Interviewer: Which surface of the target does this antibody Fv cover?

Designer: The N-terminal stretch and neighbouring strands and loops of the nitrite reductase (NADH) small subunit from Bacillales. The complexes are models, and all binding outcomes are predicted from them, not measured.

Interviewer: The target's sequence is: MSVTREMVKVMRLEELKPQIGKEVRVGDESVALFRLSNGEVRAVSNRCPHKNGPLAEGIVSGEFVFCPLHDWKISLTTGEVQKPDDGCIQTYETAVIDGYVYIGGLKEHEKHHPDR

The starting antibody is: VH: QVQLVESGGGVVRPGRSLRLSCAASGFTLSDYLNNWVRQAPGKGLEWVAYIDYLGTKKYYRDSVKGRFTISRDDSKNTLYLQMNSLRTEDTAVYYCARETQIDLFNEDKEPGMDVWGLGTTVTVSS VL: DIVMTQSPLSLSVTPGEPASISCRSSQSLKDIFGQIKLDWYLQKPGHSPQLLIYLASKRASGVPDRFSGSGSGTEYTLKISRVEAEDVGVYYCMQSLEVPLTFGQGTKLEIK

Structure prediction before any mutation:
């Protein structure tokens, strides 16, 4: 784990149903949580790059979420919008400890577009 | 009751080692971040190190990196600070302090260093 | 490192009167979630520190409501609406945004 200073305990894992996103608010941020079919947890900004569509309400398929406004396909692993659209969203570190979901800071360092 | 008790302080010459212990009771150390904070005589508070709740991430102030090692023994519910190559500027009262991160599930927990030990004194002099 | 600067460093207050302590940070203390990672601690004479305020403005359990914290950006204030004899000690602000964690120099509060 690369960012321990900003771990936030947010919910029981059992409350995060597979393939159904959940929004949590941490301070001023709206974060979308997902539990993938392989059991892994993903945390991303809840704001789609296209007009801030609420990603927690999107349909999930594999590691991707489809923005409910215009069906932009976004990787929950990398935060990258898939072709033919363009953009990216912030992803967050996650952990599951003793049956609880935690959100950490920015996912392990990558040279990436700043904040947008 | 919730309590932290430090021990292992003493008077030593420069270059020697000491191991501080911080025994916790009434709570489990691995549910928290655990800090060492020191205070030189007549001076303010100075953060020294912390270990995360998993025990895998350890952080130090620059002036002690390579000389001090923070660790935790979960079976004894005890935090440690191994202090090697001690210098006169390390002279201080050393406190352990548990630190709560934000917990949206349990709002009874308040972020911050909410429980401190009574301190143990380390004196490094020629 | 984030530098925390307190003023005044010493304060003498008549019992029943208000007190105000400033803390300035060398950069914003807002984390990636928008939370302000600033605490206030009181160290009474002969005692270890105790938490008073967390997240800039929230009172810790057991702390009297005469204590309040405020501020944003790089400027923060601890206020005591009516100073009592038990409030004597040294007040520290601390940032917990990044390593190394850093304290202000402390403000010694005394009773006139």

How do we name residues?

Designer: H: and L: mark the antibody's heavy and light chains, and target residues have no prefix. Numbering is sequential along each chain. Each round edits the best design so far, called the reference.

Interviewer: Does H:L104P with H:F105Y outperform the starting design?

Designer: No, it is predicted to underperform. In CDR-H3, H:Leu104 rests against Val8, Val10 and Val26 and shares a backbone hydrogen bond with Lys9, while H:Phe105 meets Arg12 and Tyr100. The variant cannot be placed reliably. Proline lacks a backbone NH and may disrupt that pairing, though neither edit is isolated.

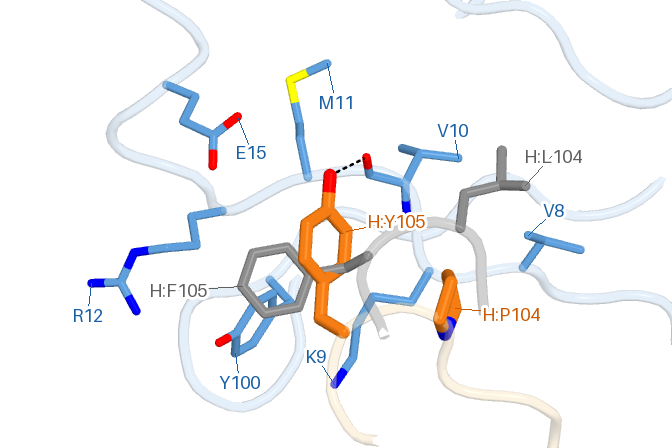
H:L104P and H:F105Y near Val8, Lys9, Val10, Arg12 and Tyr100, with old side chains gray, new ones orange and target residues blue. Only one of the repeated predictions is pictured each time, with dashes for its possible hydrogen bonds; the description keeps to bonds found in a majority of the models.

Interviewer: My colleague thinks H:Y53E binds more poorly than the reference. Do you agree?

Designer: Yes, that is the prediction. H:Tyr53 in CDR-H2 lies against Ile97 and Tyr102. The variant's pose is uncertain, but a carboxylate probably suits this hydrophobic patch poorly.

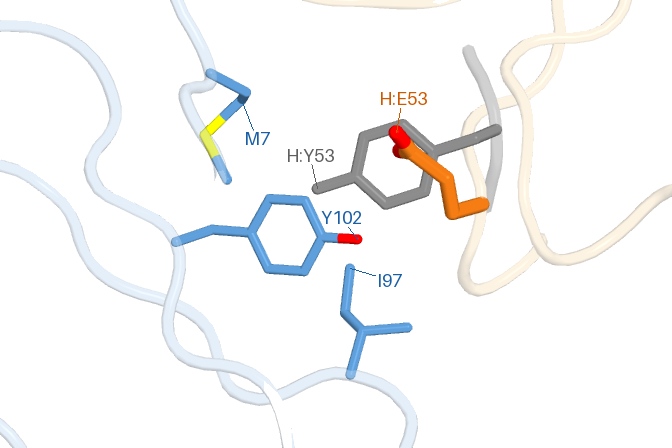
H:Y53E beside Met7, Ile97 and Tyr102.

Interviewer: Would L:F33R make the antibody bind any differently?

Designer: Yes, more weakly in the model. L:Phe33 in CDR-L1 nestles among Val8, Val26, Glu29, Tyr92 and Ile103, its backbone hydrogen bonded to Asp28. No dependable arrangement emerges with arginine, whose charge is likely costly to bury there.

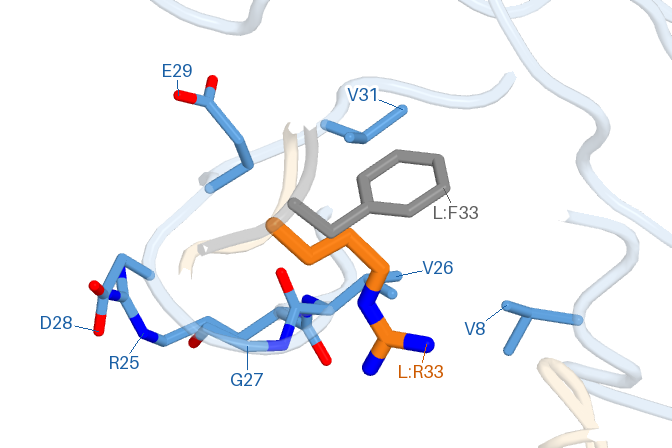
L:F33R, laid onto the earlier design's pose, near Val8, Val26, Asp28 and Glu29.

Interviewer: Compare L:Q35F with the reference. Which binds more tightly?

Designer: The variant, by a large predicted margin, so it becomes the reference. L:Gln35 in CDR-L1 touches only Gly27, whereas phenylalanine also reaches Val26. Covering that nonpolar side chain plausibly explains the gain, even though H:Tyr53 loses contact with Tyr102.

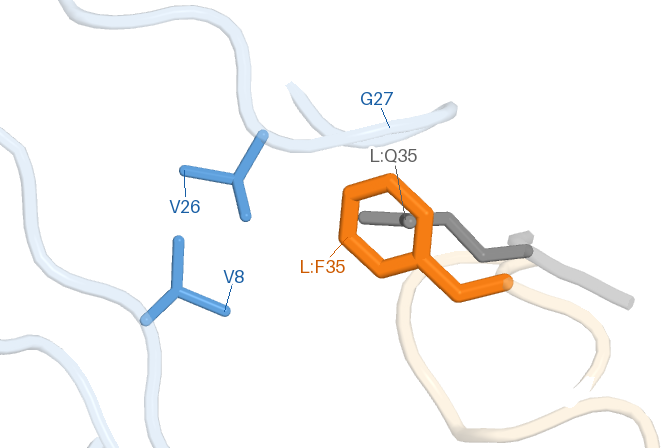
L:Q35F beside Val8, Val26 and Gly27.

Interviewer: Is L:F35D worse than this new reference?

Designer: Yes, it is computed to be far worse. The ring over Val26 and Gly27 is gone. There is no trustworthy pose to inspect, but both aspartate and glutamine trail phenylalanine, suggesting a preference for hydrophobic bulk.

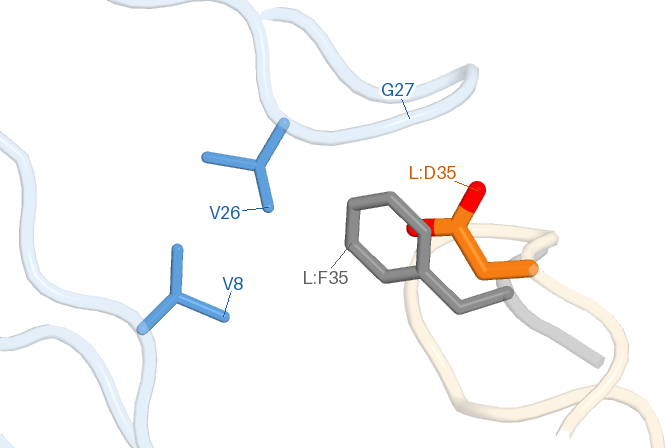
L:F35D beside Val8, Val26 and Gly27.

Interviewer: Is L:L101F an improvement?

Designer: No, it's a predicted step backward. Either side chain at this CDR-L3 position touches Arg5. Heavy-chain contacts shift: H:Tyr53 trades Met7 for Val3, H:Tyr59 leaves Val3, and H:Gln101 gains a hydrogen bond to Met7's backbone. The larger ring may displace the target's N-terminal stretch, but the contacts give no clear cause.

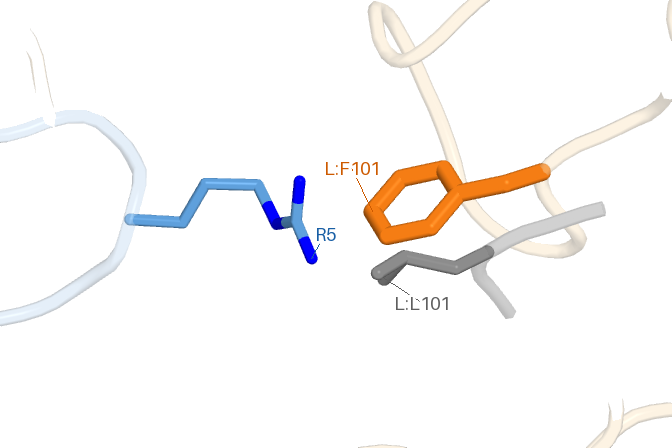
L:L101F next to Arg5.

Interviewer: Does H:Y53L outperform the reference?

Designer: Yes, in the predictions it does, and it carries forward. The tyrosine by now contacts Met7, Ala95 and Ile97. Leucine sits against Ile97 and Tyr102, and the backbone of L:Ile32 gains a hydrogen bond to Glu6. A compact nonpolar side chain seems to fit better than tyrosine or glutamate.

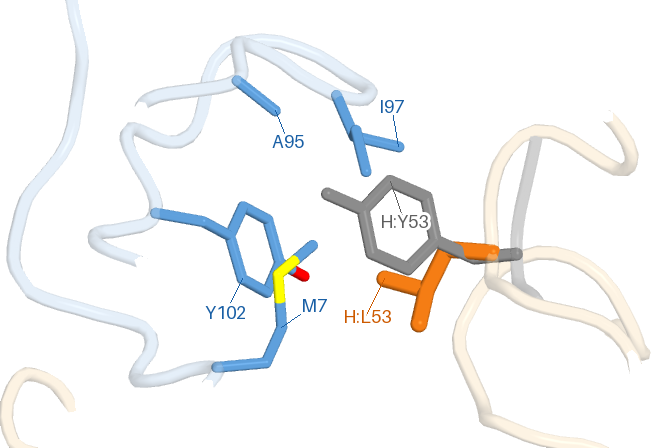
H:Y53L among Met7, Ala95, Ile97 and Tyr102.

Interviewer: Is my colleague right that L:F33M with L:V99W binds more poorly?

Designer: Yes, predicted binding is much poorer. Methionine keeps most of the ring's neighbours but loses Glu6 and Val8. In CDR-L3, tryptophan retains Arg5 but gives up valine's packing and backbone hydrogen bond with Val3. H:Tyr50 also lets go of Arg5. Either edit could be responsible.

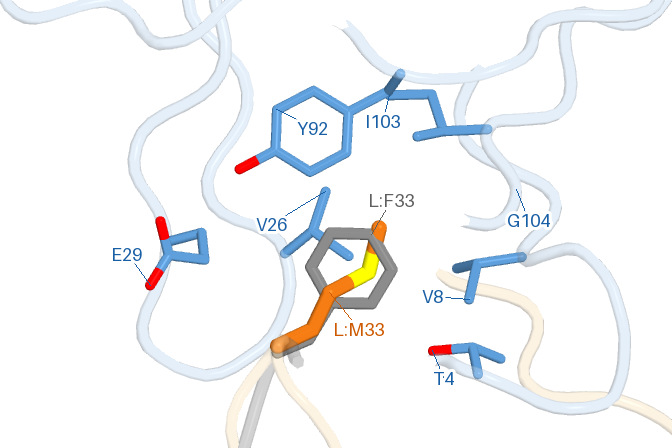
L:F33M among Val8, Val26, Glu29, Tyr92 and Ile103.

Interviewer: Would H:L53S with H:Y59N change binding?

Designer: Yes, it is expected to weaken. Serine only grazes Ile97 and misses Tyr102, while asparagine, also in CDR-H2, drops tyrosine's contact with Val3. Lost nonpolar packing probably outweighs a new salt bridge between L:Lys37 and Glu6, though each edit's share is unknown.

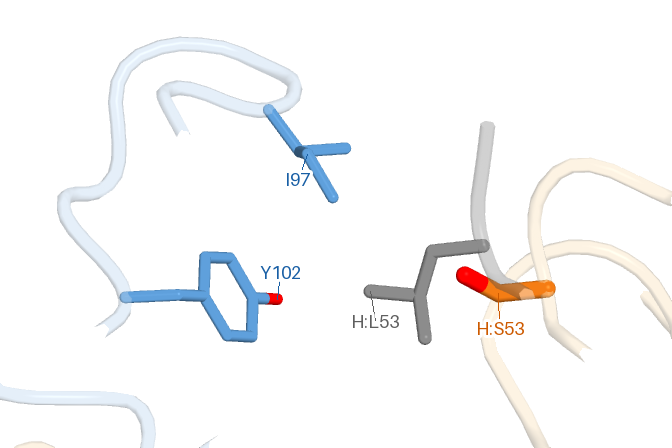
H:L53S beside Ile97 and Tyr102.

Interviewer: Which binds more tightly, H:I102A or the reference?

Designer: The reference, by a wide computed margin. In CDR-H3, alanine preserves isoleucine's contact with Val8 and backbone bond with Lys9, but presumably covers less of Val8. The effect may spread, since L:Ile32 loses Glu6 and L:Leu97 loses its backbone bond with Arg5.

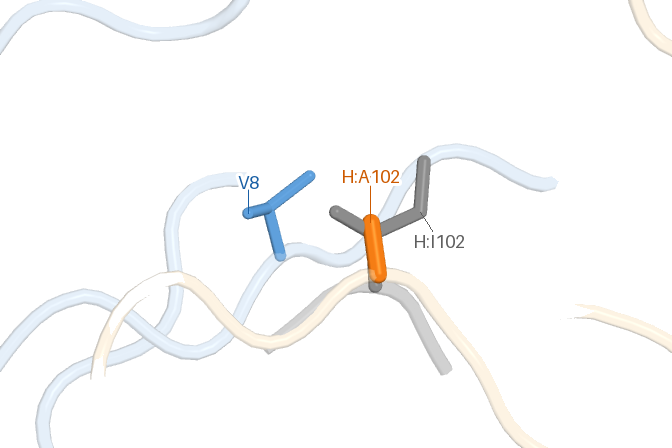
H:I102A next to Val8.

Interviewer: Is H:Y50D with H:D103Q worse than the reference?

Designer: No, it is predicted to be equivalent, and the reference stays. In CDR-H2, aspartate replaces tyrosine's hydrogen bond and packing with a salt bridge to the same Arg5. In CDR-H3, glutamine still touches Lys9 but forfeits aspartate's salt bridge. The changes may cancel.

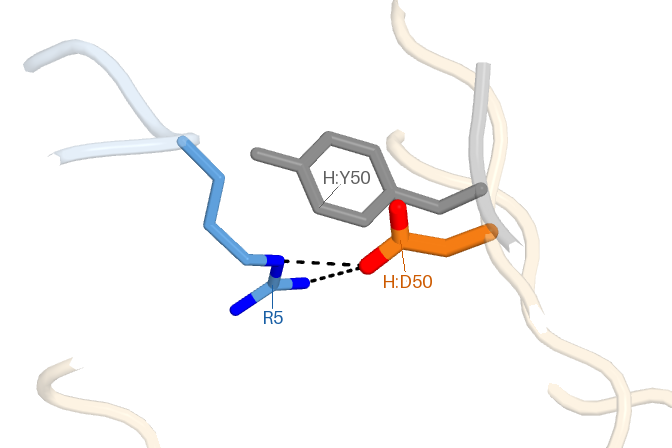
H:Y50D next to Arg5.

Interviewer: Does L:S96D improve on the reference?

Designer: No, modelled binding takes a step back. L:Ser96 in CDR-L3 hydrogen bonds to Arg5 through its backbone. Aspartate hardly reaches Arg5, and L:Ile32 and L:Phe33 both lose Glu6. Its charge might attract the arginine, but its extra size or the nearby glutamate may disturb the fit.

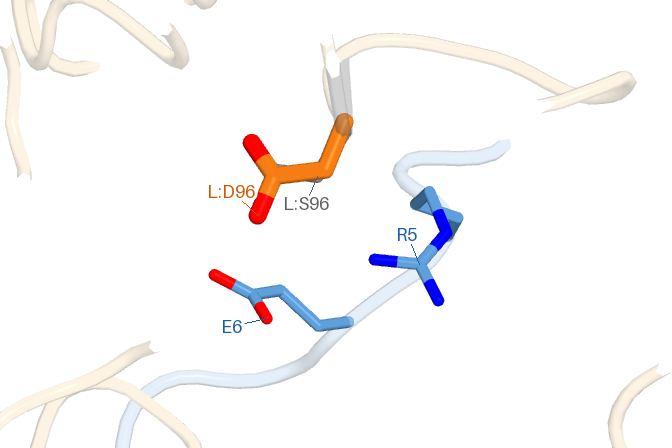
L:S96D near Arg5 and Glu6.

Interviewer: Does H:Y59F outperform the reference?

Designer: No, they are predicted to perform alike, so this round changes nothing. Both rings lean on Val3, suggesting that the hydroxyl contributes little.

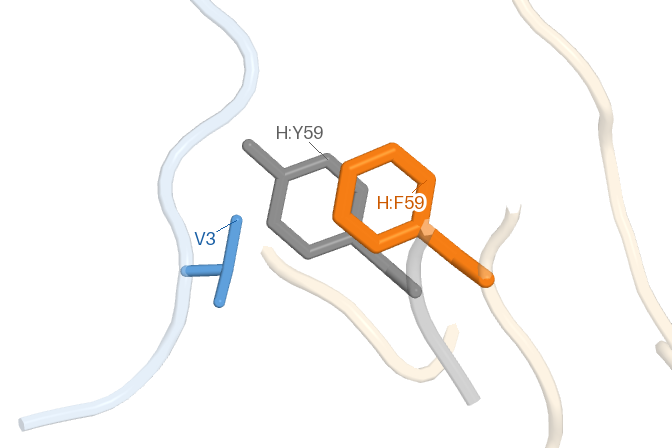
H:Y59F next to Val3.

Interviewer: My colleague suspects H:Q101V with H:F105T binds more poorly. What is your opinion?

Designer: It is predicted to bind more strongly, and both edits are kept. Valine stays against Met7 without glutamine's hydrogen bond to that residue's backbone. Threonine keeps Met11 and Tyr100 and exchanges Arg12 for Val10. These beta-branched residues may favor an extended CDR-H3 alongside the target's strand, but neither can be credited alone.

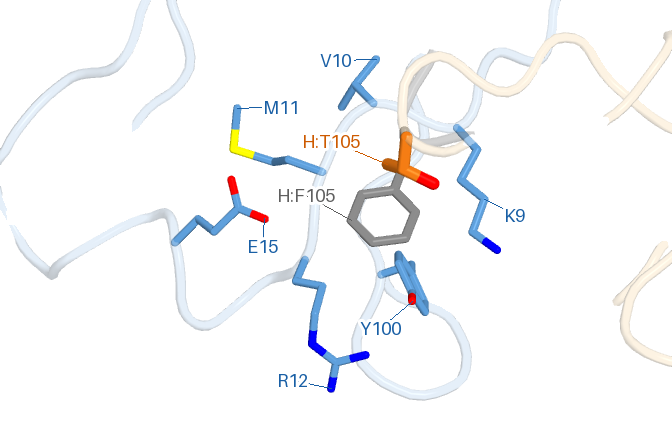
H:F105T near Val10, Met11, Arg12 and Tyr100.

Interviewer: Which design ranks best overall?

Designer: The one combining L:Q35F, H:Y53L, H:Q101V and H:F105T. Its interface is modelled with confidence, and it is predicted to bind far better than the start.

Its sequence is: VH: QVQLVESGGGVVRPGRSLRLSCAASGFTLSDYLNNWVRQAPGKGLEWVAYIDLLGTKKYYRDSVKGRFTISRDDSKNTLYLQMNSLRTEDTAVYYCARETVIDLTNEDKEPGMDVWGLGTTVTVSS VL: DIVMTQSPLSLSVTPGEPASISCRSSQSLKDIFGFIKLDWYLQKPGHSPQLLIYLASKRASGVPDRFSGSGSGTEYTLKISRVEAEDVGVYYCMQSLEVPLTFGQGTKLEIK

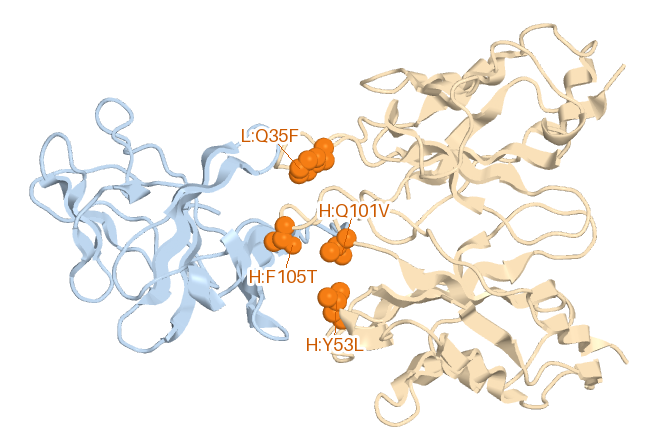
The final complex, with the target pale blue, the antibody pale orange and side chains differing from the start as orange spheres.

Interviewer: So what does this target want from a binder?

Designer: The predictions favor hydrophobic cover around Val8 and Val26, from aromatic rings at L:33 and L:35 and sizeable aliphatic side chains at H:102 and H:104, whose backbones pair with Lys9. They prefer leucine at H:53 against Ile97 and Tyr102, and valine at H:101 together with threonine at H:105. Around Val3 and Arg5, they favor keeping L:Ser96, L:Leu101 and probably L:Val99, and accept either ring at H:59. They disfavor the charges tried at H:53, L:33, L:35 and L:96, shrinking H:102, enlarging L:101 and, less certainly, proline at H:104.